# Designing a minibinder against a DUF1285 protein

The target is a DUF1285 domain-containing protein from a Syntrophomonadaceae bacterium, possibly just one domain of it. Its site spans a helix, neighbouring strands and loops, and mixes hydrophobic with polar side chains.

Target sequence: MTGNEIKIGRDGKWYNNGHEMFRLSIVNLFARNLHRDEGGEYYIKLGQDTAPVVVEDCPFYVVGIDESQDKLTLVFHDRQEMEVTEPIELFLEGEVPYISYRWHRDARLSRGVYWKLSDYFDFRDDRIYIVPPVKS

Starting binder, 80 residues: SKPVLERYSPAQLLGMPILQFLMVFKEFLGEGNTEEQLQIFKAVVERRAAEATRPDERDTRATLLDEADAVQERIEELRQ

Computed backbone of the complex, before any changes:
């Protein structure tokens, strides 16, 4: 089946045959069903149906945070969420910030999120960690 | 730009792999579809949702139901 290219761009957006996928319900379904094989290649699997995914940088992109109720939650472009319940390592590669969500170093932080998360940085042993909020 | 039911029959839409179906879906929300065509497509989406009964299809079923609602919204826009 030629012509069914699915790509996750450097901007964190999903594309089908070069056209941005605007149906976030479908993007969310695809992102939640993303897999990586032993060779590091990405694909979607829904039941018995699979399709390869070209990933330009990394498959996940954090576009927001939620700080309600003394919790810190990262919000992805694909609408997945990740509560920070343990320290997570921040990787800086030439000023570009990354974290691990499902696989090592597989999620990029937007500049705005990176700036907001600085209130939660813990520096130790030449590493940077994002730590959960500490309240009462 | 062509109505999806001019490119695919209902039988083809019911039988195609689910990933392909989800990727062609966006064309139903574009211009060129009549209300009758959208009603037929909505029925196809709802039938595929009803047939997604396996536990590993729960998320797919929920997404198909949400997209059936999107088709209904498009129908209502045409009625204006």
């Amino acid at each position: 089946m030629t012509g069914n290219e699915i790509k996750i761009g450097r901007d964190g957006k999903w594309y089908n045959n070069g056209h941005e996928m605007f149906r976030l319900s479908i993007v969310n379904l695809f992102a939640r069903n993303l897999h990586r094989d032993e060779g590091g290649e990405y694909y979607i699997k829904l039941g018995q149906d699979t399709a390869p995914v070209v990933v330009e940088d990394c498959p996940f992109y954090v576009v927001g945070i939620d700080e309600s109720q003394d919790k810190l939650t990262l919000v992805f472009h694909d609408r997945q969420e990740m509560e920070v319940t343990e320290p997570i390592e921040l990787f800086l590669e030439g000023e570009v910030p990354y974290i691990s969500y499902r696989w090592h170093r597989d999620a990029r932080l937007s500049r705005g999120v990176y700036w907001k998360l600085s209130d939660y940085f813990d520096f130790r042993d030449d590493r940077i960690y994002i730590v959960p909020p500490v309240k009462s | 730009s062509k109505p999806v039911l001019e490119r695919y029959s209902p039988a083809q839409l019911l039988g195609m792999p689910i990933l392909q179906f989800l990727m062609v879906f966006k064309e139903f929300l574009g211009e060129g579809n009549t209300e009758e065509q959208l009603q037929i497509f909505k029925a196809v989406v709802e039938r595929r949702a009803a047939e997604a009964t396996r536990p590993d299809e729960r998320d797919t079923r929920a997404t198909l139901l949400d997209e059936a609602d999107a088709v209904q919204e498009r129908i209502e826009e045409l009625r204006q």

Every structure here is computed, so every effect on binding is a prediction, not a measurement.

The binder presents I18, L19, L22, M23 and L29 from helix 2, and D59, T63 and E67 from helix 4. Each design mutates the best binder so far, the incumbent, and is compared with it. Residues belong to the binder unless introduced as the target's.

## Design 1

Q: M23 rests against target N4, I6, N16 and F30, while E67 forms a salt bridge with target R23 and a hydrogen bond with target S25. What do M23→Q and E67→Q do?

A: Predicted affinity decreases sharply, and no reliable binding arrangement emerges. Losing a hydrophobic side chain and a charge together may be too costly.

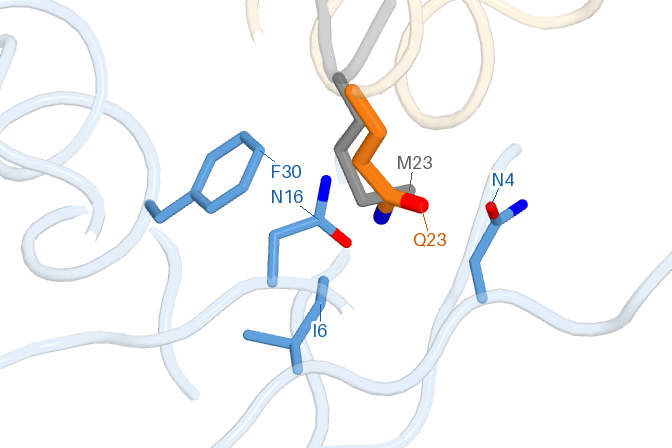
M23→Q beside target N4, I6, N16 and F30, with the old side chain gray, the new one orange and target residues blue. In every panel, a dashed line is a polar contact in that particular model; a bond that most other predictions lack is treated as absent in the text.

## Design 2

Q: D59 pairs with target R32, and E67 with target R23. How do D59→P and E67→I fare?

A: The design ranks far worse. Both salt bridges vanish, although D66 picks up target R23 and S25. I67 retains only target I26, and proline may also distort helix 4.

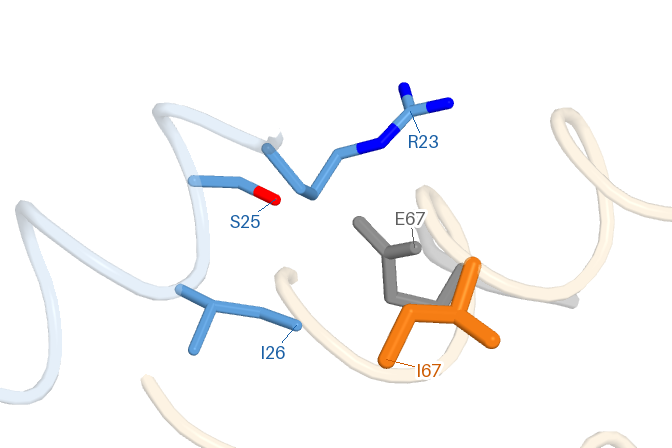
E67→I with target R23, S25 and I26.

## Design 3

Q: L22 contacts target I26 and F30, M23 also meets target F30, and E67 bonds to target R23 and S25. What follows from L22→Y, M23→S and E67→D?

A: The modelled interface deteriorates badly. Y22 adds target L29, but S23 gives up methionine's packing, and D67 keeps only the salt bridge. The two shorter side chains probably leave gaps.

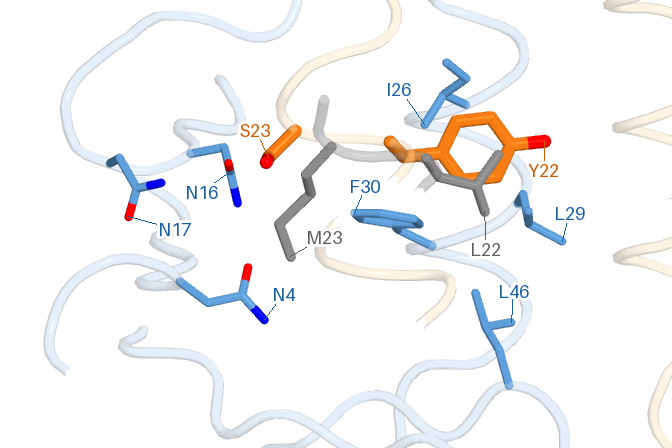
L22→Y and M23→S with target N16, I26, L29 and F30.

## Design 4

Q: L19 sits among target F30, I44, L46, T50 and A51, with a backbone hydrogen bond to target D49. D56 grazes target G47. What about L19→Y and D56→Y?

A: The pair scores far below the incumbent. Y56 settles against target G47, but Y19 loses target L46 and the backbone bond. The ring may be too bulky for this pocket.

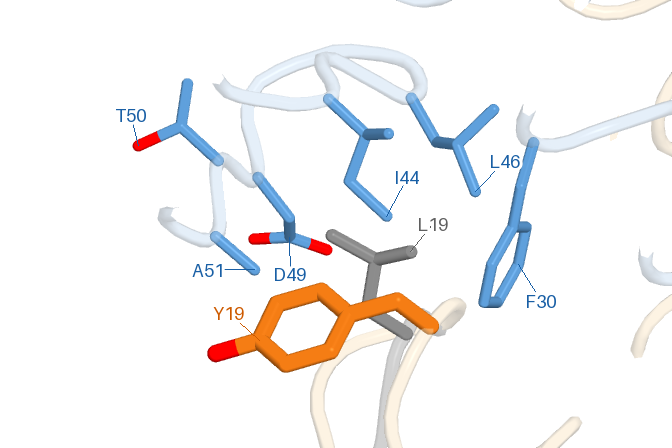
L19→Y with target F30, I44, L46 and D49.

## Design 5

Q: M23 covers target I6 and F30, while D59 and E67 pair with target arginines. What happens with M23→N, D59→M and E67→Q?

A: They are predicted to diminish binding greatly. The binder cannot be placed with confidence, plausibly because hydrophobic packing and charge pairing are removed at once.

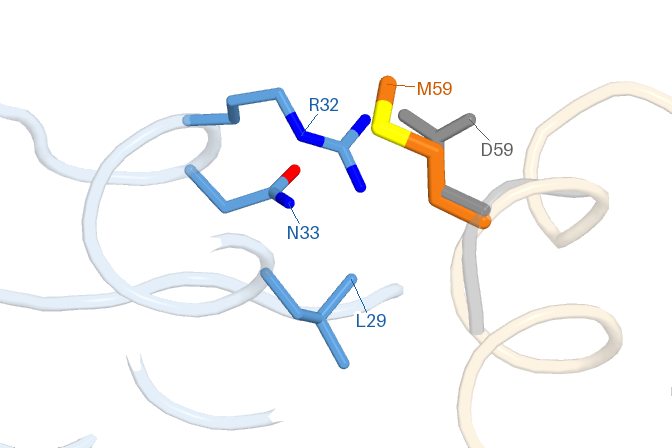
D59→M overlaid on the incumbent's pose, with target L29, R32 and N33.

## Design 6

Q: I18 lies against target L46 and D49, and L19 fills the pocket by target F30. How do I18→L and L19→M compare?

A: The design ranks worse. L18 stops packing against target D49 but keeps its backbone bond there. M19 retains leucine's neighbours yet loses its own backbone bond, so flexible methionine may seat the helix less well.

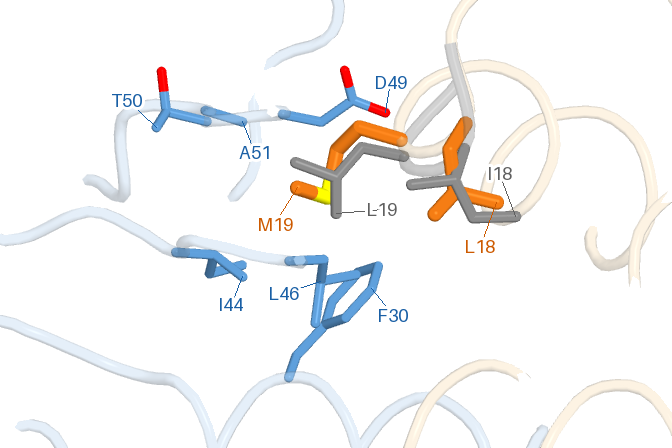
I18→L and L19→M with target F30, L46 and D49.

## Design 7

Q: L19 nestles by target F30 and I44, and T63 meets target S25, I26 and L29. What do L19→R and T63→W bring?

A: Predicted affinity decreases steeply, with no dependable model of the complex. A charge in a hydrophobic pocket, a large ring against the target helix, or both could be responsible.

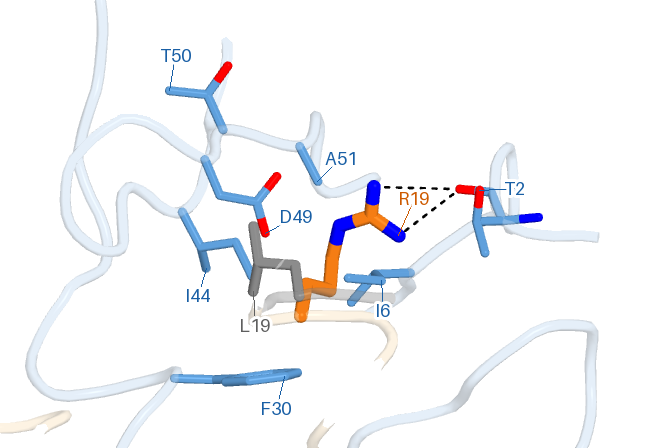
L19→R with target I6, F30, I44 and D49.

## Design 8

Q: K26 brushes target N16 and H19, and E67 bonds to target R23 and S25. Where do K26→I and E67→W rank?

A: They rank far worse. I26 gains target N16, M21, I26 and F30, but W67 makes neither polar bond, and I18, L19 and M23 each shed packing. These losses apparently outweigh the gain.

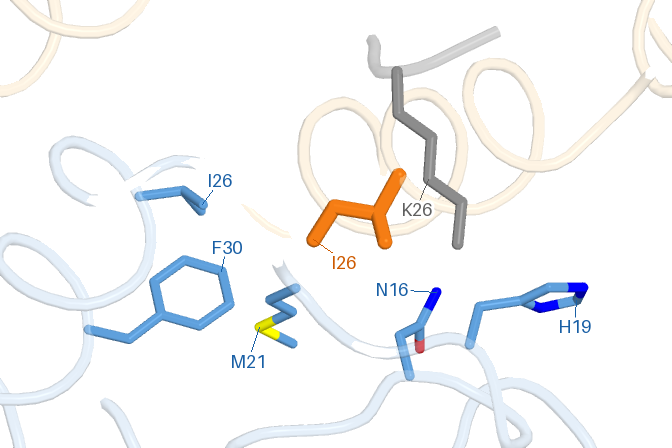
K26→I with target N16, H19, M21, I26 and F30.

## Design 9

Q: M23 touches target N4, I6, N16 and F30, and E67 pairs with target R23. What results from M23→L and E67→N?

A: Predicted affinity is about unchanged, and the starting binder remains the incumbent. L23 adds target M21. N67 hydrogen-bonds to target R23 and S25, while D66 takes over the salt bridge. Better packing may offset a cost at position 67.

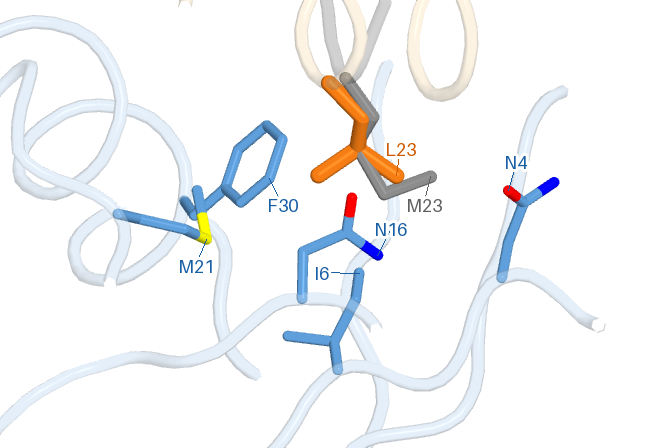
M23→L with target N4, I6, N16, M21 and F30.

## Design 10

Q: L19 reaches target F30, I44 and L46, whereas Q20 only skims target M1 and N4. What do L19→A and Q20→Y do?

A: The modelled interface deteriorates. Y20 lies against target N4 and A51, but A19 hardly reaches the pocket and lacks the backbone bond. Alanine is probably too small.

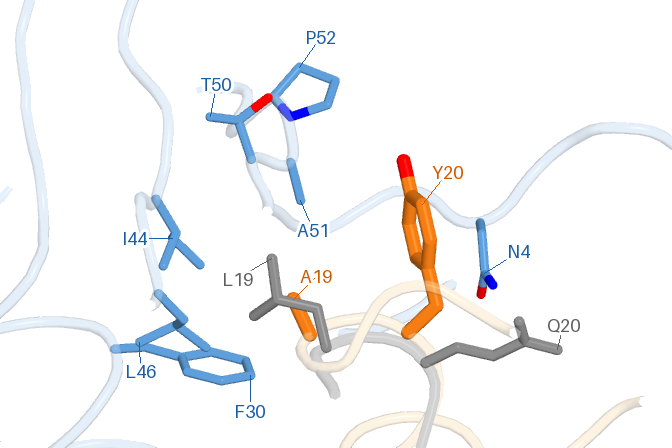
L19→A and Q20→Y with target N4, F30, L46 and A51.

## Design 11

Q: L19 occupies the pocket by target F30, and K26 lightly touches target N16 and H19. How do L19→V and K26→N fare?

A: The design scores above the incumbent, and both mutations carry forward. V19 loses target I44 and T50 but preserves the backbone bond. N26 contacts target M21 and hydrogen-bonds to the backbone of target R23, while E27 bonds to target N16. Asparagine's amide seems well suited to the loop's backbone, though its effect is not isolated.

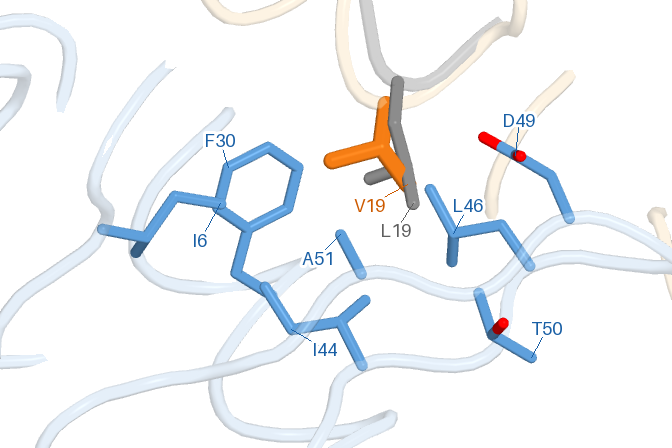
L19→V with target F30, I44, L46 and D49.

## Design 12

Q: I18 and V19 both meet target L46 and D49, and E57 grazes target G47. What follows from I18→L, V19→I and E57→S?

A: Predicted affinity increases, making this the incumbent. I19 recovers target I44 and T50, both backbone bonds to target D49 persist, and S57 makes no lasting contact. Isoleucine's extra carbon plausibly fills the pocket better, but the other mutations may contribute.

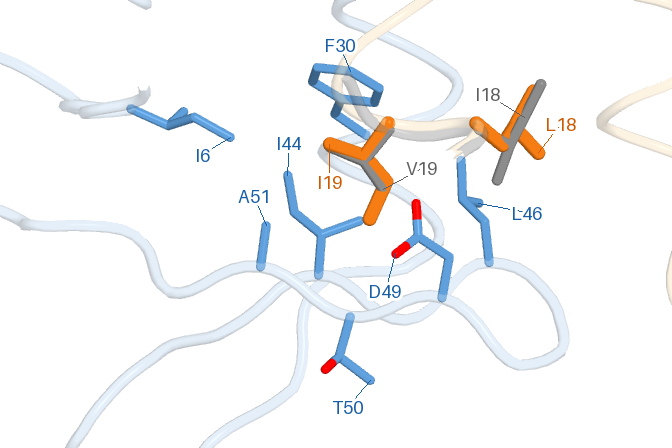
I18→L and V19→I with target I44, L46, D49 and T50.

## Design 13

Q: D56 has no stable partner on the target, while E67 bonds to target R23 and S25. What about D56→Y and E67→Q?

A: The design ranks worse. Y56 reaches target L46 and G47, while L18 loses target L46. Q67 hydrogen-bonds to both old partners without a salt bridge. Either the missing charge or the disturbed packing could explain it.

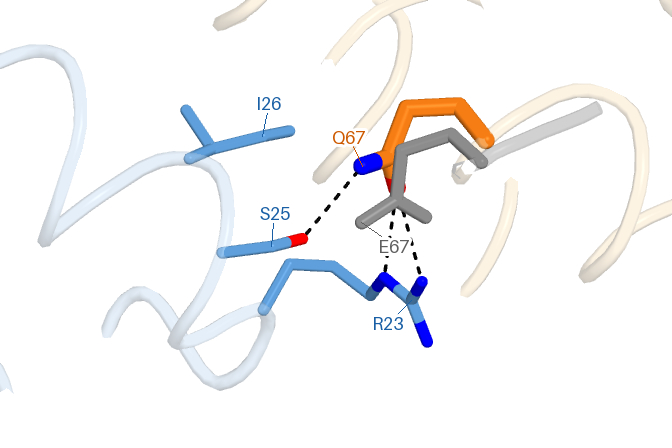
E67→Q with target R23, S25 and I26.

## Design 14

Q: P17, in a loop, brushes target D49, and E67 pairs with target R23. What happens with P17→Y and E67→Q?

A: They are predicted to diminish binding substantially. Y17 leans on target D49, Q67 bonds as in Design 13, and I19 loses target F30. Replacing rigid proline may shift helix 2, compounding the lost charge.

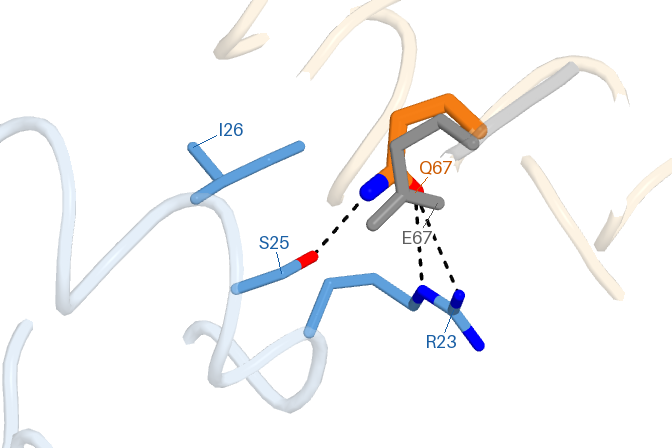
E67→Q beside target R23, S25 and I26.

## Design 15

Q: M23 now contacts target I6, N16 and F30, and F25 skims target I26. How do M23→L and F25→V compare?

A: The modelled interface improves, and both mutations join the incumbent. L23 adds target N4 and M21, while V25 and E67 pack against target I26. Leucine also reaches target M21 in Design 9, suggesting a better fit, although neither design tests it alone.

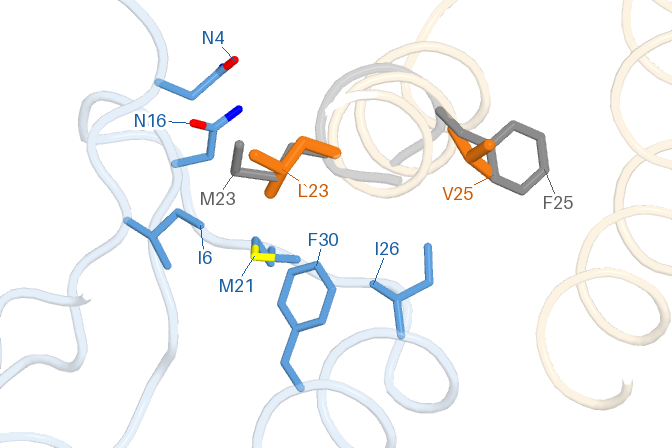
M23→L and F25→V with target N4, M21, I26 and F30.

## Design 16

Q: N26 hydrogen-bonds to the backbone of target F22 and R23. P17 grazes target D49, and R74 target F22. What do P17→K, N26→F and R74→M bring?

A: Predicted affinity decreases. K17 meets target D49, and M74 has no steady partner. F26 lies along the target loop, but its ring cannot replace the amide's hydrogen bonds, which is the likely cost.

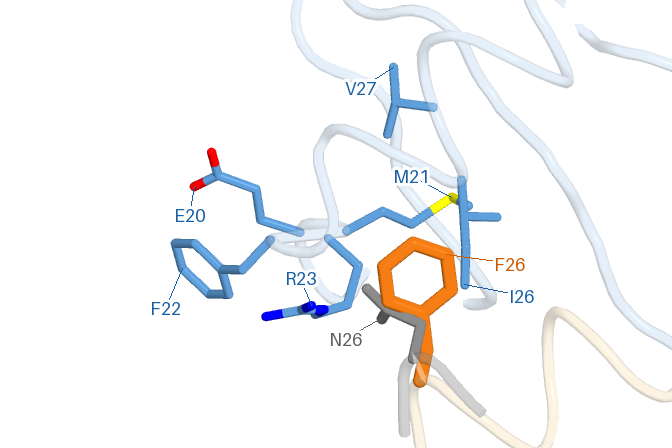
N26→F with target M21, F22, R23 and I26.

## Design 17

Q: N26 bonds to the target loop, G30 brushes target F22, and E67 engages target R23 and S25. Where do N26→Y, G30→T and E67→Y land?

A: They score far below the incumbent. Y26 bonds to the backbone of target E20 and F22, and T30 makes no lasting contact. Y67 loses both polar bonds, while L22 and V25 lose target I26. The larger rings may crowd the interface.

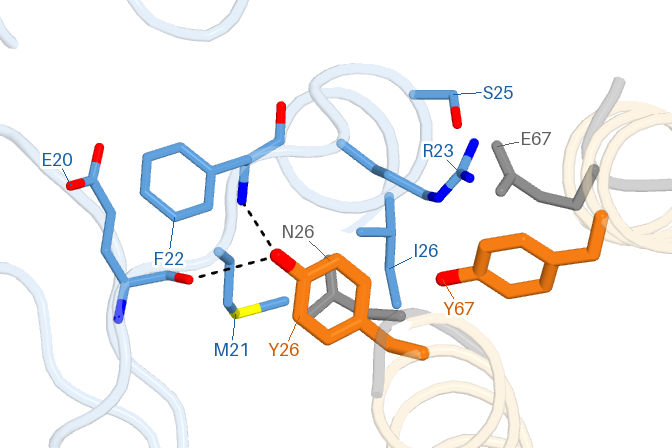
N26→Y and E67→Y with target E20, F22, R23 and S25.

## Design 18

Q: L22 rests on target I26 and F30, L29 on target F22 and R23, and D66 skims target S25. What results from L22→W, L29→N and D66→N?

A: The modelled interface deteriorates severely. W22 adds target L29, but neither new asparagine holds a contact, and N26 loses target F22. Extra bulk and lost hydrophobic cover probably loosen the hold on the loop.

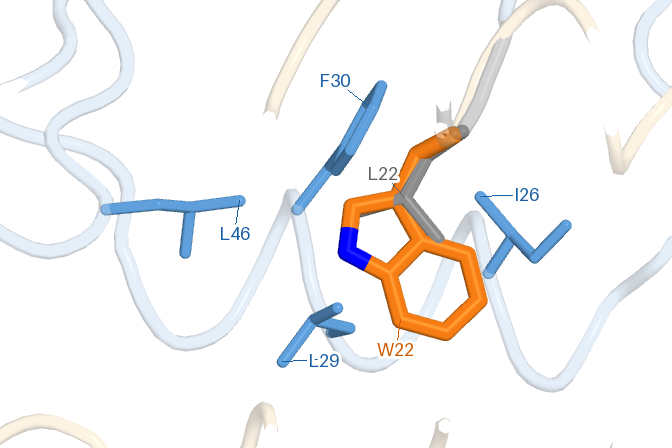
L22→W with target I26, L29, F30 and L46.

## Design 19

Q: L18 touches target L46 and bonds to target D49, while Q37, in helix 3, has no steady target contact. What do L18→I and Q37→E do?

A: The design ranks about level, so the incumbent stays. I18 adds packing against target D49, and E37 remains uninvolved. Position 18 appears to accept either isomer.

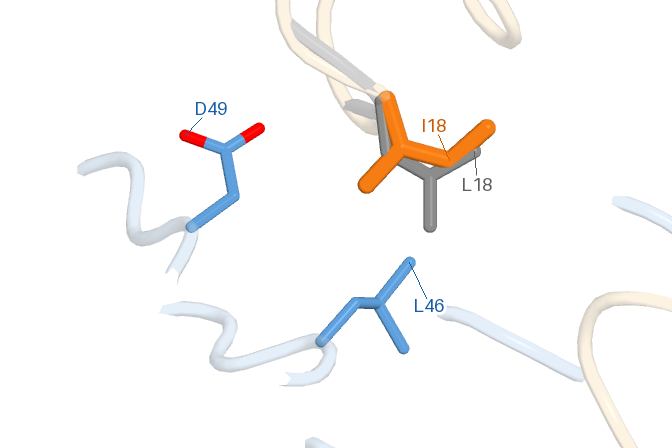
L18→I with target L46 and D49.

## What this target wants

Design 15 is the best overall and ranks far better than the start, with a confidently predicted interface. It carries I18→L, L19→I, M23→L, F25→V, K26→N and E57→S.

Final sequence: SKPVLERYSPAQLLGMPLIQFLLVVNEFLGEGNTEEQLQIFKAVVERRAAEATRPDSRDTRATLLDEADAVQERIEELRQ

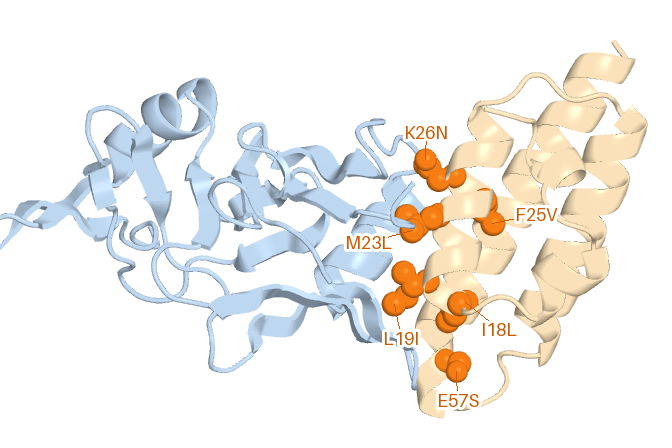
The final complex, with the target pale blue, the binder pale orange and side chains that differ from the start as orange spheres.

Because mutations always come in groups, preferences at single positions are inferences. The predictions favor medium-sized aliphatic side chains along helix 2: leucine or isoleucine at 18, isoleucine at 19, leucine at 22 and 23, and valine at 25. Together these cover target I6, I26, F30, I44 and L46, with positions 18 and 19 making backbone hydrogen bonds to target D49.

At the target loop from M21 to R23, they favor asparagine at 26 for hydrogen bonding and leucine at 29 for packing. On helix 4, they favor compact T63 flanked by acidic D59 and E67, which pair with target R32 and R23 respectively.

The predictions argue against tiny, charged or aromatic residues at 19, large rings at 22 or 26, polar residues at 23, and hydrophobic replacements at 67. Added packing generally fails to help when the binder gives up hydrogen bonds or salt bridges along with it.